Side-chain requirements of a minibinder against a Microvirga DUF6894 protein

The binder covered a surface of the DUF6894 domain-containing protein from Microvirga where a helix lay alongside β-strands. Nonpolar side chains from both formed a hydrophobic patch, bordered by acidic residues and by a tyrosine-bearing loop beyond the helix.

Target sequence: MRRFYFDVLDGDSFTRDDEGLELEDLNAAEAMAVGAAAEIGQYNLPKRLSPEICVRVRDEQGEPVLSVAVAMTVRRKTCADA

Starting sequence of the 82-residue binder: SKFKVKDVNVLLILKDKDGNIIEQRFGKSKDVELYFDDDDNWIIIIGDIIIKIKLSDVKDIKSRLVQDENGKLYLARIFTLN

This is the structural model for those sequences.
């Protein structure tokens, strides 16, 4: 088991993880980060509550080991384009 | 692919303005829905439980990953009310 720290940035809402999670390996940490980002994004992005969800994973030494970002981009076709 | 997205356990926490927990519910992501209705309410469905919160009554929403005493992992969705 290894300890990983999951900081969550959801628009202007930043939550630093000072507790950490005991996970088997980096693959498990990635799966958790992806699942969390997708879950948060599913509800927050369509409502424009935030432009982007980011989950940053740090190891036991405090080093960033991965990050997951989910963003929604909406492009409208406009009739007035030059 | 060696990477798999796991089902996320969701912990819904509803707090009053003083930080007291009003409501706490658990569910799998597949059994949890969060959306706005036509009257600007957050609708939160966890299994057979439906929670309805006016958008204007929500002061803040935070998300963090947590682990219980048995090592079980959750995405906590924390709603703080006005």
């Amino acid at each position: 088991m290894r300890r990983f720290y999951f900081d969550v940035l959801d628009g202007d809402s930043f939550t630093r993880d000072d507790e950490g999670l005991e996970l088997e390996d980096l693959n498990a940490a990635e799966a958790m980060a992806v699942g969390a980002a997708a879950e948060i994004g599913q509800y927050n992005l369509p409502k424009r509550l935030s432009p982007e969800i980011c989950v940053r994973v740090r190891d036991e030494q405090g080093e960033p080991v991965l990050s997951v970002a989910v963003a929604m981009t909406v492009r409208r076709k406009t009739c007035a384009d030059a | 692919s060696k990477f798999k997205v796991k089902d996320v356990n969701v912990l819904l926490i509803l707090k009053d303005k003083d930080g007291n927990i009003i409501e706490q519910r658990f569910g799998k992501s597949k059994d949890v829905e969060l959306y706005f209705d036509d009257d600007d309410n957050w609708i939160i469905i966890i299994g057979d439980i439906i929670i309805k919160i006016k958008l204007s009554d929500v002061k803040d929403i935070k998300s963090r990953l947590v682990q219980d005493e048995n090592g079980k992992l959750y995405l906590a969705r924390i709603f703080t009310l006005n």

All structures and binding effects described here were predicted computationally, and none is an experimental finding. Each step applied one or more changes to the template, the best design up to that point. Changed residues belonged to the binder, and the partners they touched belonged to the target.

1. Leu65→Thr altered a strand 6 residue that rested against target Phe6, Leu21 and Ala36. In this mutant, predicted binding was diminished. No reliable pose emerged, perhaps because the short, polar threonine could not cover this hydrophobic patch.

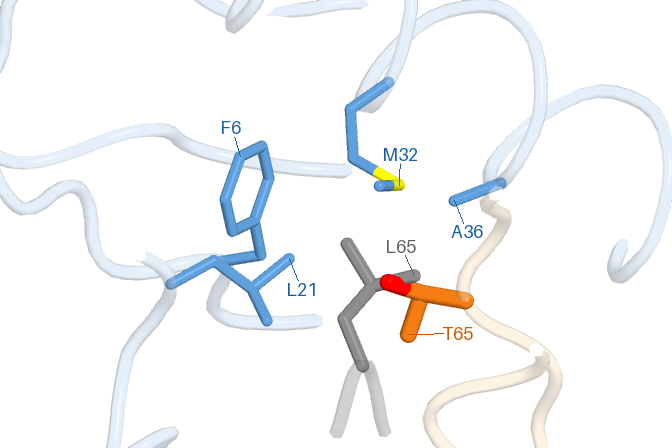
Leu65→Thr, with the old side chain in gray, the new one in orange, and target Phe6, Leu21, Met32 and Ala36 in blue. In every panel, a dashed line is a polar contact in that particular model; the text goes by what most predictions agree on, which may be fewer bonds.

2. Lys6→Thr, Leu65→Pro and Leu75→Phe came together. Loop residue Lys6 had no steady partner, Leu65 covered the hydrophobic patch, and Leu75 in strand 7 met target Ala36, Glu39 and Ile40. With these changes, affinity was expected to decrease. The complex could not be modelled confidently. Proline may have disrupted the strand, although its effect was not isolated.

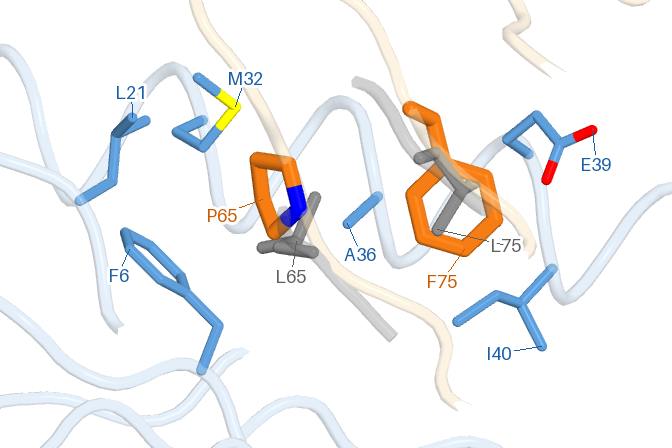
Leu65→Pro and Leu75→Phe with target Phe6, Leu21, Met32, Ala36, Glu39 and Ile40.

3. Val32→Leu lengthened a strand 3 residue that shared a backbone hydrogen bond with target Tyr43. The predicted binding outlook was neutral, and the template was kept. Leucine retained the bond and also leaned against Tyr43, a contact that apparently added little.

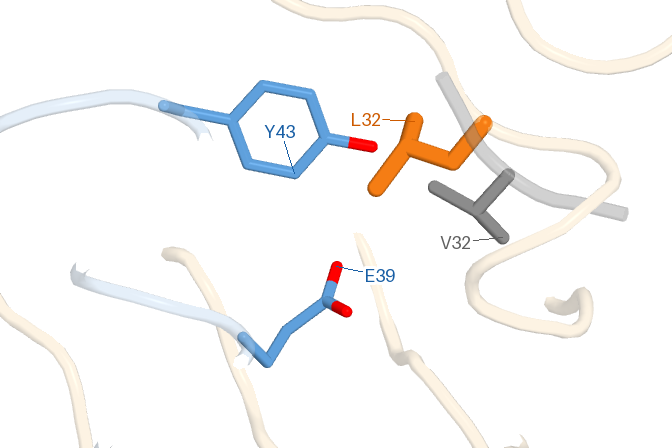
Val32→Leu beside target Glu39 and Tyr43.

4. Phe3→Asn replaced a loop residue with no lasting target contact. Once it was introduced, the modelled interaction persisted essentially unaltered. Asparagine found no partner either, which probably explained the tolerance, and the change was not retained.

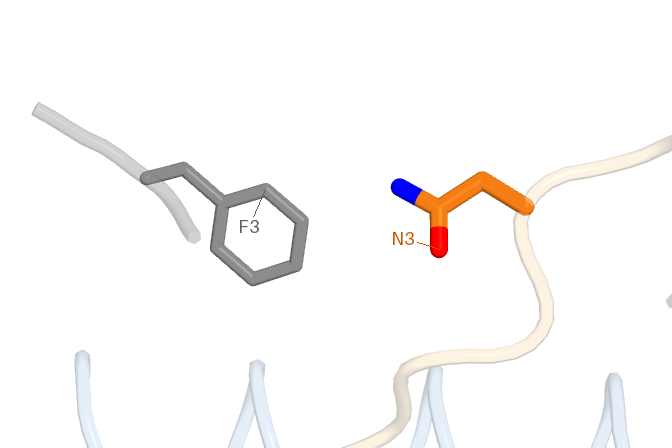
Phe3→Asn, with the old binder laid onto the new pose and no target residue near enough to draw.

5. Leu75→His exchanged the side chain lying against target Ala36, Glu39 and Ile40. The variant was predicted to bind worse. It had no dependable pose, and a rigid, polar ring plausibly suited this face of the helix less well than leucine.

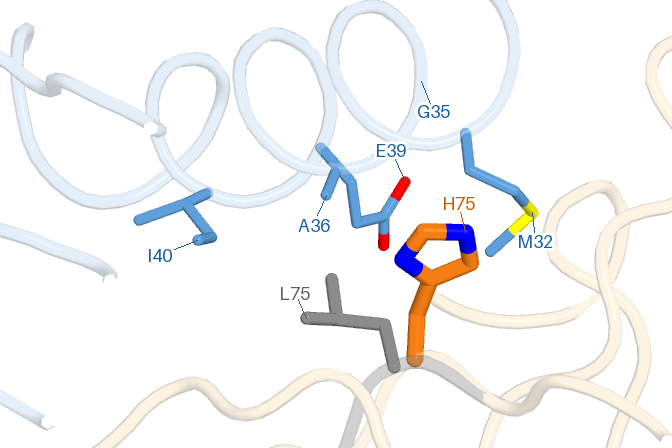
Leu75→His laid onto the earlier pose, with target Met32, Gly35, Ala36, Glu39 and Ile40.

6. Leu73→Ile reshaped a strand 7 residue touching target Leu21, Leu23 and Met32. Computed binding was enhanced, and this mutant became the template. Isoleucine kept Leu21 and Met32 as partners but not Leu23, while binder Leu65 gained contact with Met32. The preference of β-branched residues for strands, or a better fit around Met32, may have been responsible.

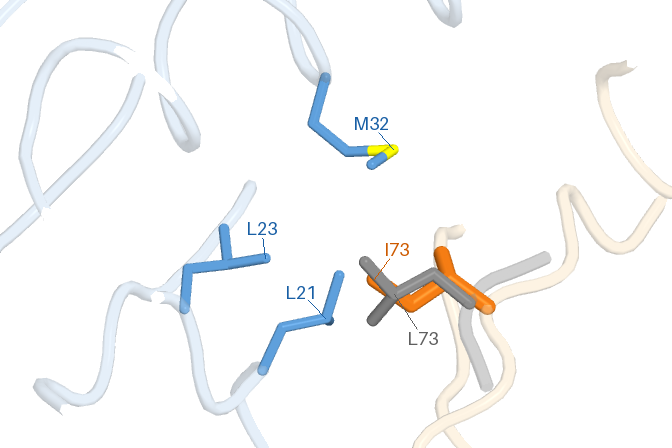
Leu73→Ile with target Leu21, Leu23 and Met32.

7. Val10→Lys, Gln67→Asn and Arg77→Gln were combined. Gln67 in strand 6 lay against target Leu21 and Glu22, hydrogen-bonding to the latter's backbone. Val10 in strand 1 grazed Glu39, and Arg77 in strand 7 skimmed Glu39, Ile40, Tyr43 and Asn44. Affinity was expected to fall. No trustworthy pose resulted. Asparagine may have been too short for the hydrogen bond, but either other change could have contributed.

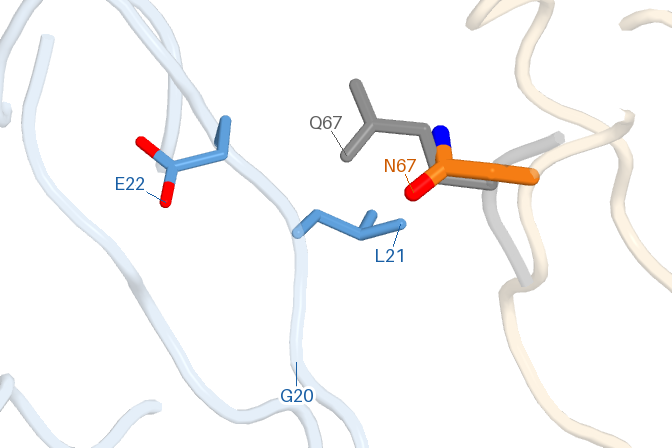
Gln67→Asn with target Gly20, Leu21 and Glu22.

8. Glu33→Trp, Leu65→Gly and Ile73→Met altered a strand 3 residue that brushed target Tyr43 and two residues sharing target Leu21 and Met32. The predicted binding outlook was strongly negative. The binder could not be placed with confidence. Removing the Leu65 side chain was a plausible cause, though not one separable from the others.

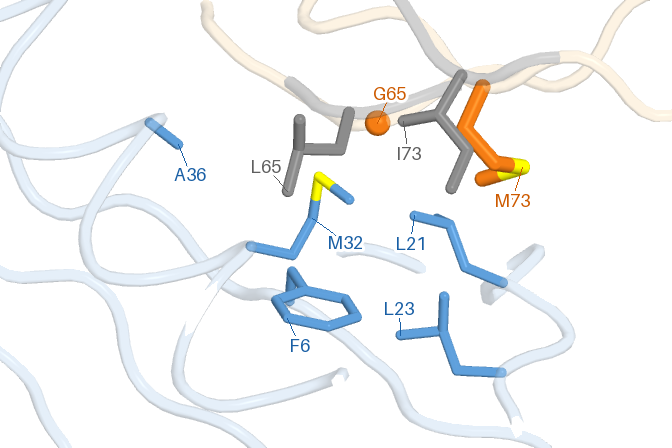
Ile73→Met and Leu65→Gly laid onto the earlier pose, with target Phe6, Leu21, Leu23, Met32 and Ala36.

9. Val10→Ile, Asp38→Phe and Ile61→Leu were applied together. Val10 lightly touched target Glu39, loop residue Asp38 had no steady partner, and Ile61 in strand 6 grazed Ser13. The modelled interaction remained about as strong, and the template stood. Ile10 settled against Glu39, Phe38 stayed unengaged, and Leu61 only brushed Ser13 and Asn44, suggesting that little new surface was buried.

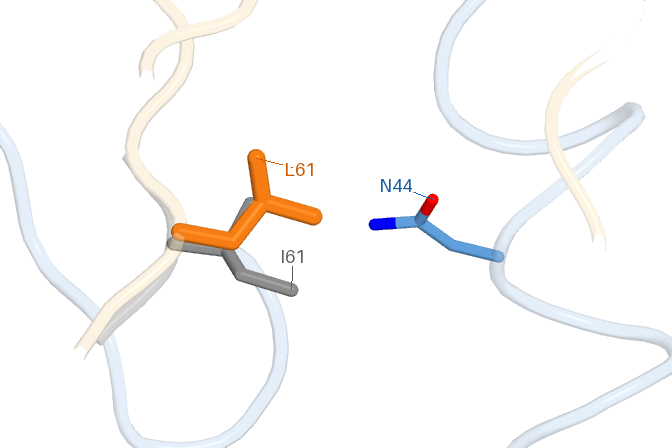
Ile61→Leu near target Asn44.

10. Ser63→Asn enlarged a strand 6 residue resting on target Ile40. The variant was predicted to bind about as well and was not adopted. Asparagine kept that contact and hydrogen-bonded to target Asp10, while binder Phe3 reached Ala31. The new bond may merely have repaid the cost of displacing water.

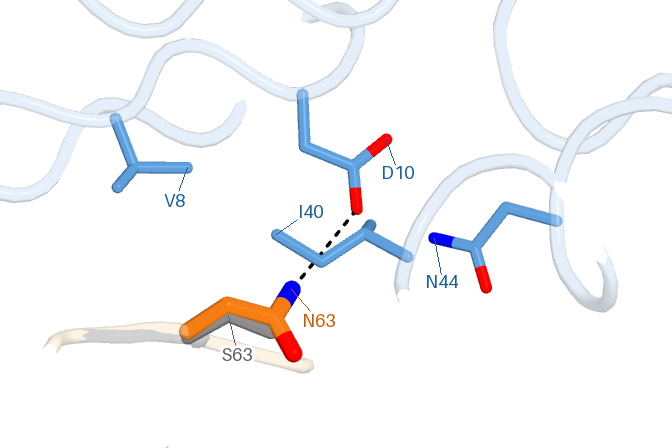
Ser63→Asn with target Val8, Asp10, Ile40 and Asn44.

11. Trp42→Phe shrank a strand 4 residue touching target Leu49. Predicted binding was preserved, and the template was kept. Phenylalanine had no steady partner, binder Val8 replaced binder Val5 against target Gly35, and binder Ile73 reached Leu23. The tryptophan contact thus seemed dispensable, or readily compensated.

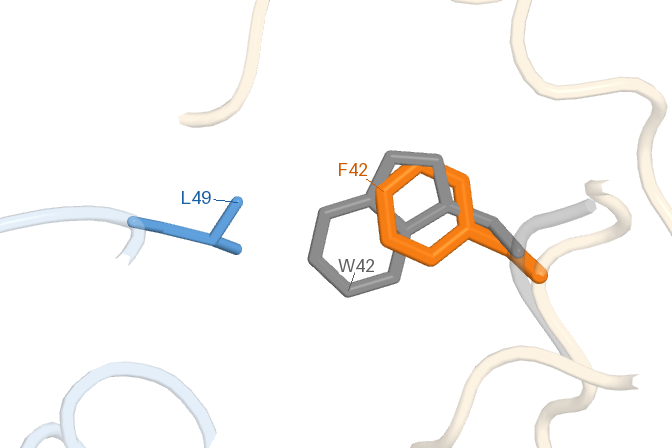
Trp42→Phe beside target Leu49.

12. Val5→Asn, Asp38→His and Leu75→Phe altered a loop residue on target Gly35, an unengaged loop residue, and the leucine against Ala36, Glu39 and Ile40. Affinity was expected to decrease sharply. No reliable complex was obtained. Phenylalanine may have crowded the helix, consistent with steps 2 and 5, but losing the nonpolar Val5 could also have mattered.

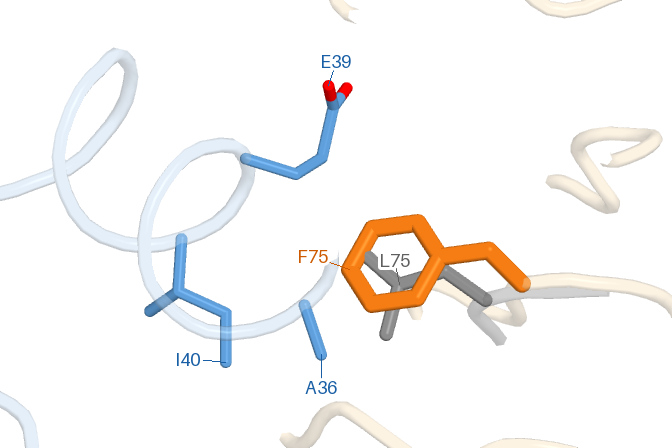
Leu75→Phe with target Ala36, Glu39 and Ile40.

13. Glu33→Ile, Phe36→Val and Trp42→Leu fell in strands 3 and 4. Glu33 grazed target Tyr43, Phe36 met Lys47 and Leu49, and Trp42 also touched Leu49. The predicted binding outlook was strongly positive, and all three entered the template. Ile33 still only grazed Tyr43, whereas Val36 met Pro46 and Leu42 met Leu45. Binder Val8, Val10 and Leu55 engaged target Gly35, Glu39 and Lys47, respectively, while binder Val5 left Gly35 and binder Arg64 lost its salt bridge to Asp17. Smaller aliphatic side chains may have accommodated the target loop better, but no single change could be credited.

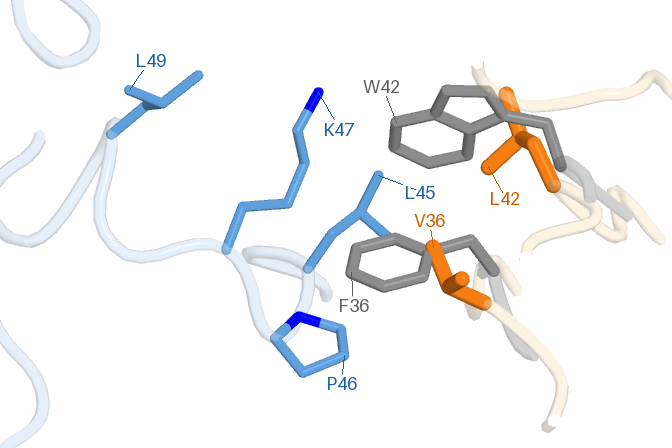
Phe36→Val and Trp42→Leu with target Leu45, Pro46, Lys47 and Leu49.

14. Leu34→Tyr, Asp60→His and Leu65→Ile were combined. Leu34 in strand 3 lay on target Tyr43, Asp60 in strand 6 skimmed Ser13, and Leu65 covered Phe6, Leu21, Met32 and Ala36. Once these were introduced, the modelled interaction weakened greatly. Ile65 kept the same partners, His60 had none, and Tyr34 hydrogen-bonded to Glu39 while touching Gln42 and Tyr43. The backbone bond of binder Val32 moved from Tyr43 to Gln42, and binder Leu55 left Lys47. The bulkier tyrosine may have displaced strand 3, although a poorer fit of isoleucine could not be excluded.

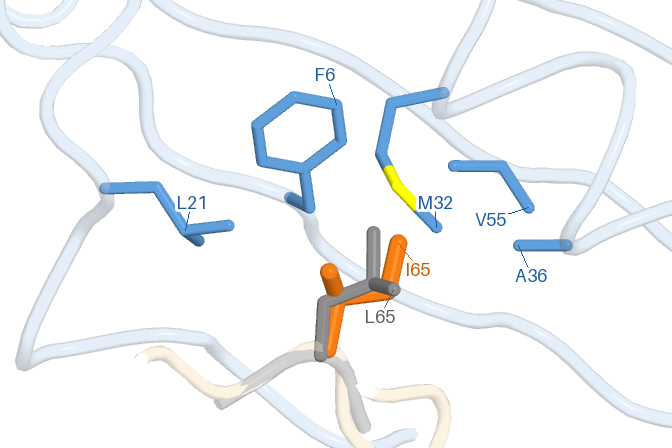
Leu65→Ile with target Phe6, Leu21, Met32, Ala36 and Val55.

15. Leu65→Arg replaced the leucine on target Phe6, Leu21, Met32 and Ala36. The variant was predicted to bind far worse. It yielded no credible pose, probably because burying a long, charged side chain among nonpolar residues was costly.

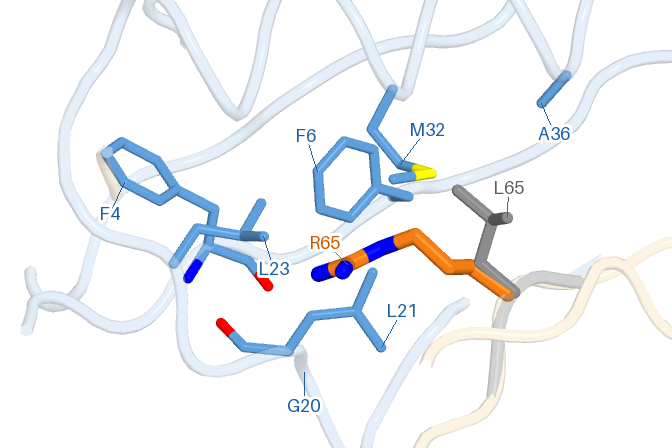
Leu65→Arg laid onto the earlier pose, with target residues including Phe6, Leu21, Leu23, Met32 and Ala36.

16. Val32→Lys changed the residue sharing a backbone hydrogen bond with target Tyr43. In this mutant, computed binding was diminished. Lysine formed a salt bridge with Glu39 in place of that bond, and binder Val36 and Leu55 parted from target Pro46 and Lys47. The charge pair apparently did not make up for the loosened hold on the loop.

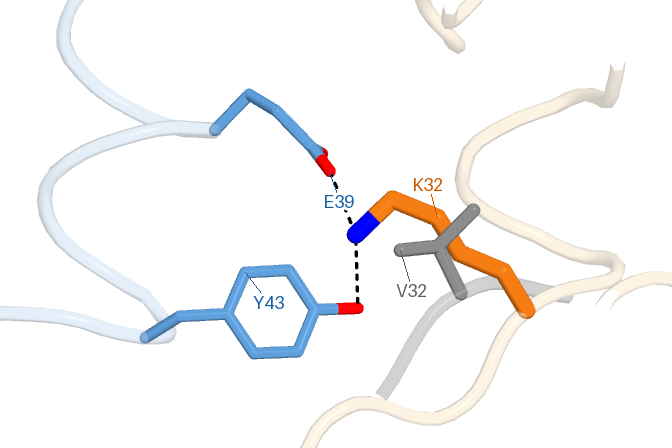
Val32→Lys beside target Glu39 and Tyr43.

17. Lys6→Gly, Ser29→Glu and Leu34→Val came together. In the binder's loops, Lys6 brushed target Ala31 and Ser29 brushed Glu39 and Tyr43, while Leu34 rested on Tyr43. Affinity was expected to drop steeply. The pose shifted, with Gly6 unengaged, Glu29 against Glu39 and Val34 still on Tyr43. Binder Val36 moved from Pro46 to Lys47, and binder Val10 and Leu55 lost their contacts with Glu39 and Lys47. Repulsion between the glutamates was one possible cause, alongside a more flexible loop and a shorter side chain at position 34.

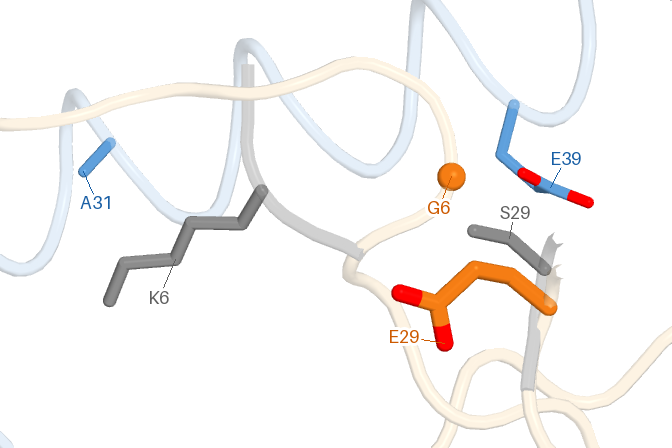
Ser29→Glu and Lys6→Gly with target Ala31 and Glu39.

18. Val8→Leu lengthened a binder loop residue lying on target Gly35. The predicted binding outlook was strongly positive, and the variant became the template. Leucine lay against Glu39, to which binder Ser29 now hydrogen-bonded. Binder Leu34 reached Leu45, binder Leu55 traded its Lys47 contact for a backbone hydrogen bond to Arg48, and binder Arg64 left Thr15. The longer side chain may have covered the nonpolar stem of Glu39 and helped seat the neighbouring contacts.

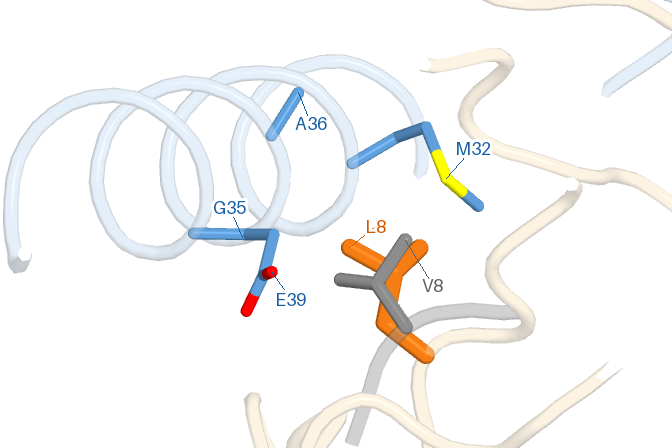
Val8→Leu with target Met32, Gly35, Ala36 and Glu39.

The highest-ranked design was that of step 18, which carried Val8→Leu, Glu33→Ile, Phe36→Val, Trp42→Leu and Leu73→Ile. It was predicted to bind far better than the starting design, and its interface was modelled with confidence.

Final sequence: SKFKVKDLNVLLILKDKDGNIIEQRFGKSKDVILYVDDDDNLIIIIGDIIIKIKLSDVKDIKSRLVQDENGKIYLARIFTLN

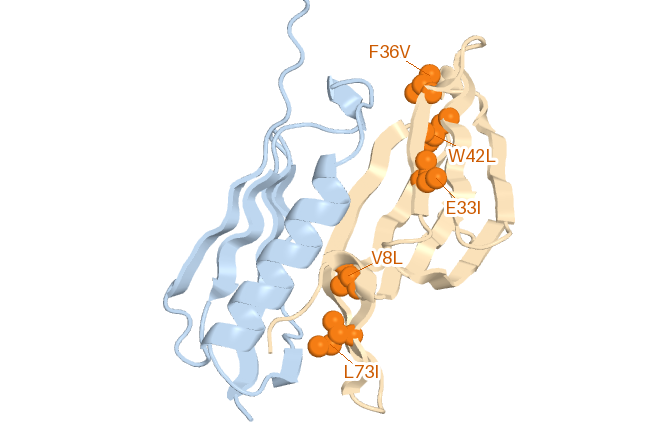
The whole final complex, with the target in pale blue, the binder in pale orange, and side chains differing from the start as orange spheres.

Taken together, the predictions favored an aliphatic centre on the binder: Leu65 over target Phe6, Leu21, Met32 and Ala36, Ile73 over Leu21, Leu23 and Met32, and Leu75 along the helix. Binder Gln67 bordered it with a hydrogen bond to the backbone of target Glu22. Around target Glu39, they favored packing by binder Leu8 and Val10 and a hydrogen bond from the uncharged Ser29. Along the target's Tyr43 to Pro46 loop, they favored valine or leucine at binder position 32 with its backbone bond intact, Leu34, and the set of Ile33, Val36 and Leu42, which was supported only as a group.

The predictions disfavored polar or charged replacements at binder position 65, histidine at 75 and lysine at 32. Less certainly, because they were tried only in combination, they also argued against proline, glycine or isoleucine at 65, phenylalanine at 75, asparagine at 67, glutamate at 29, and tyrosine or valine at 34. In this series, well-fitted aliphatic side chains did more for predicted binding than polar ones that brought a hydrogen bond or salt bridge of their own.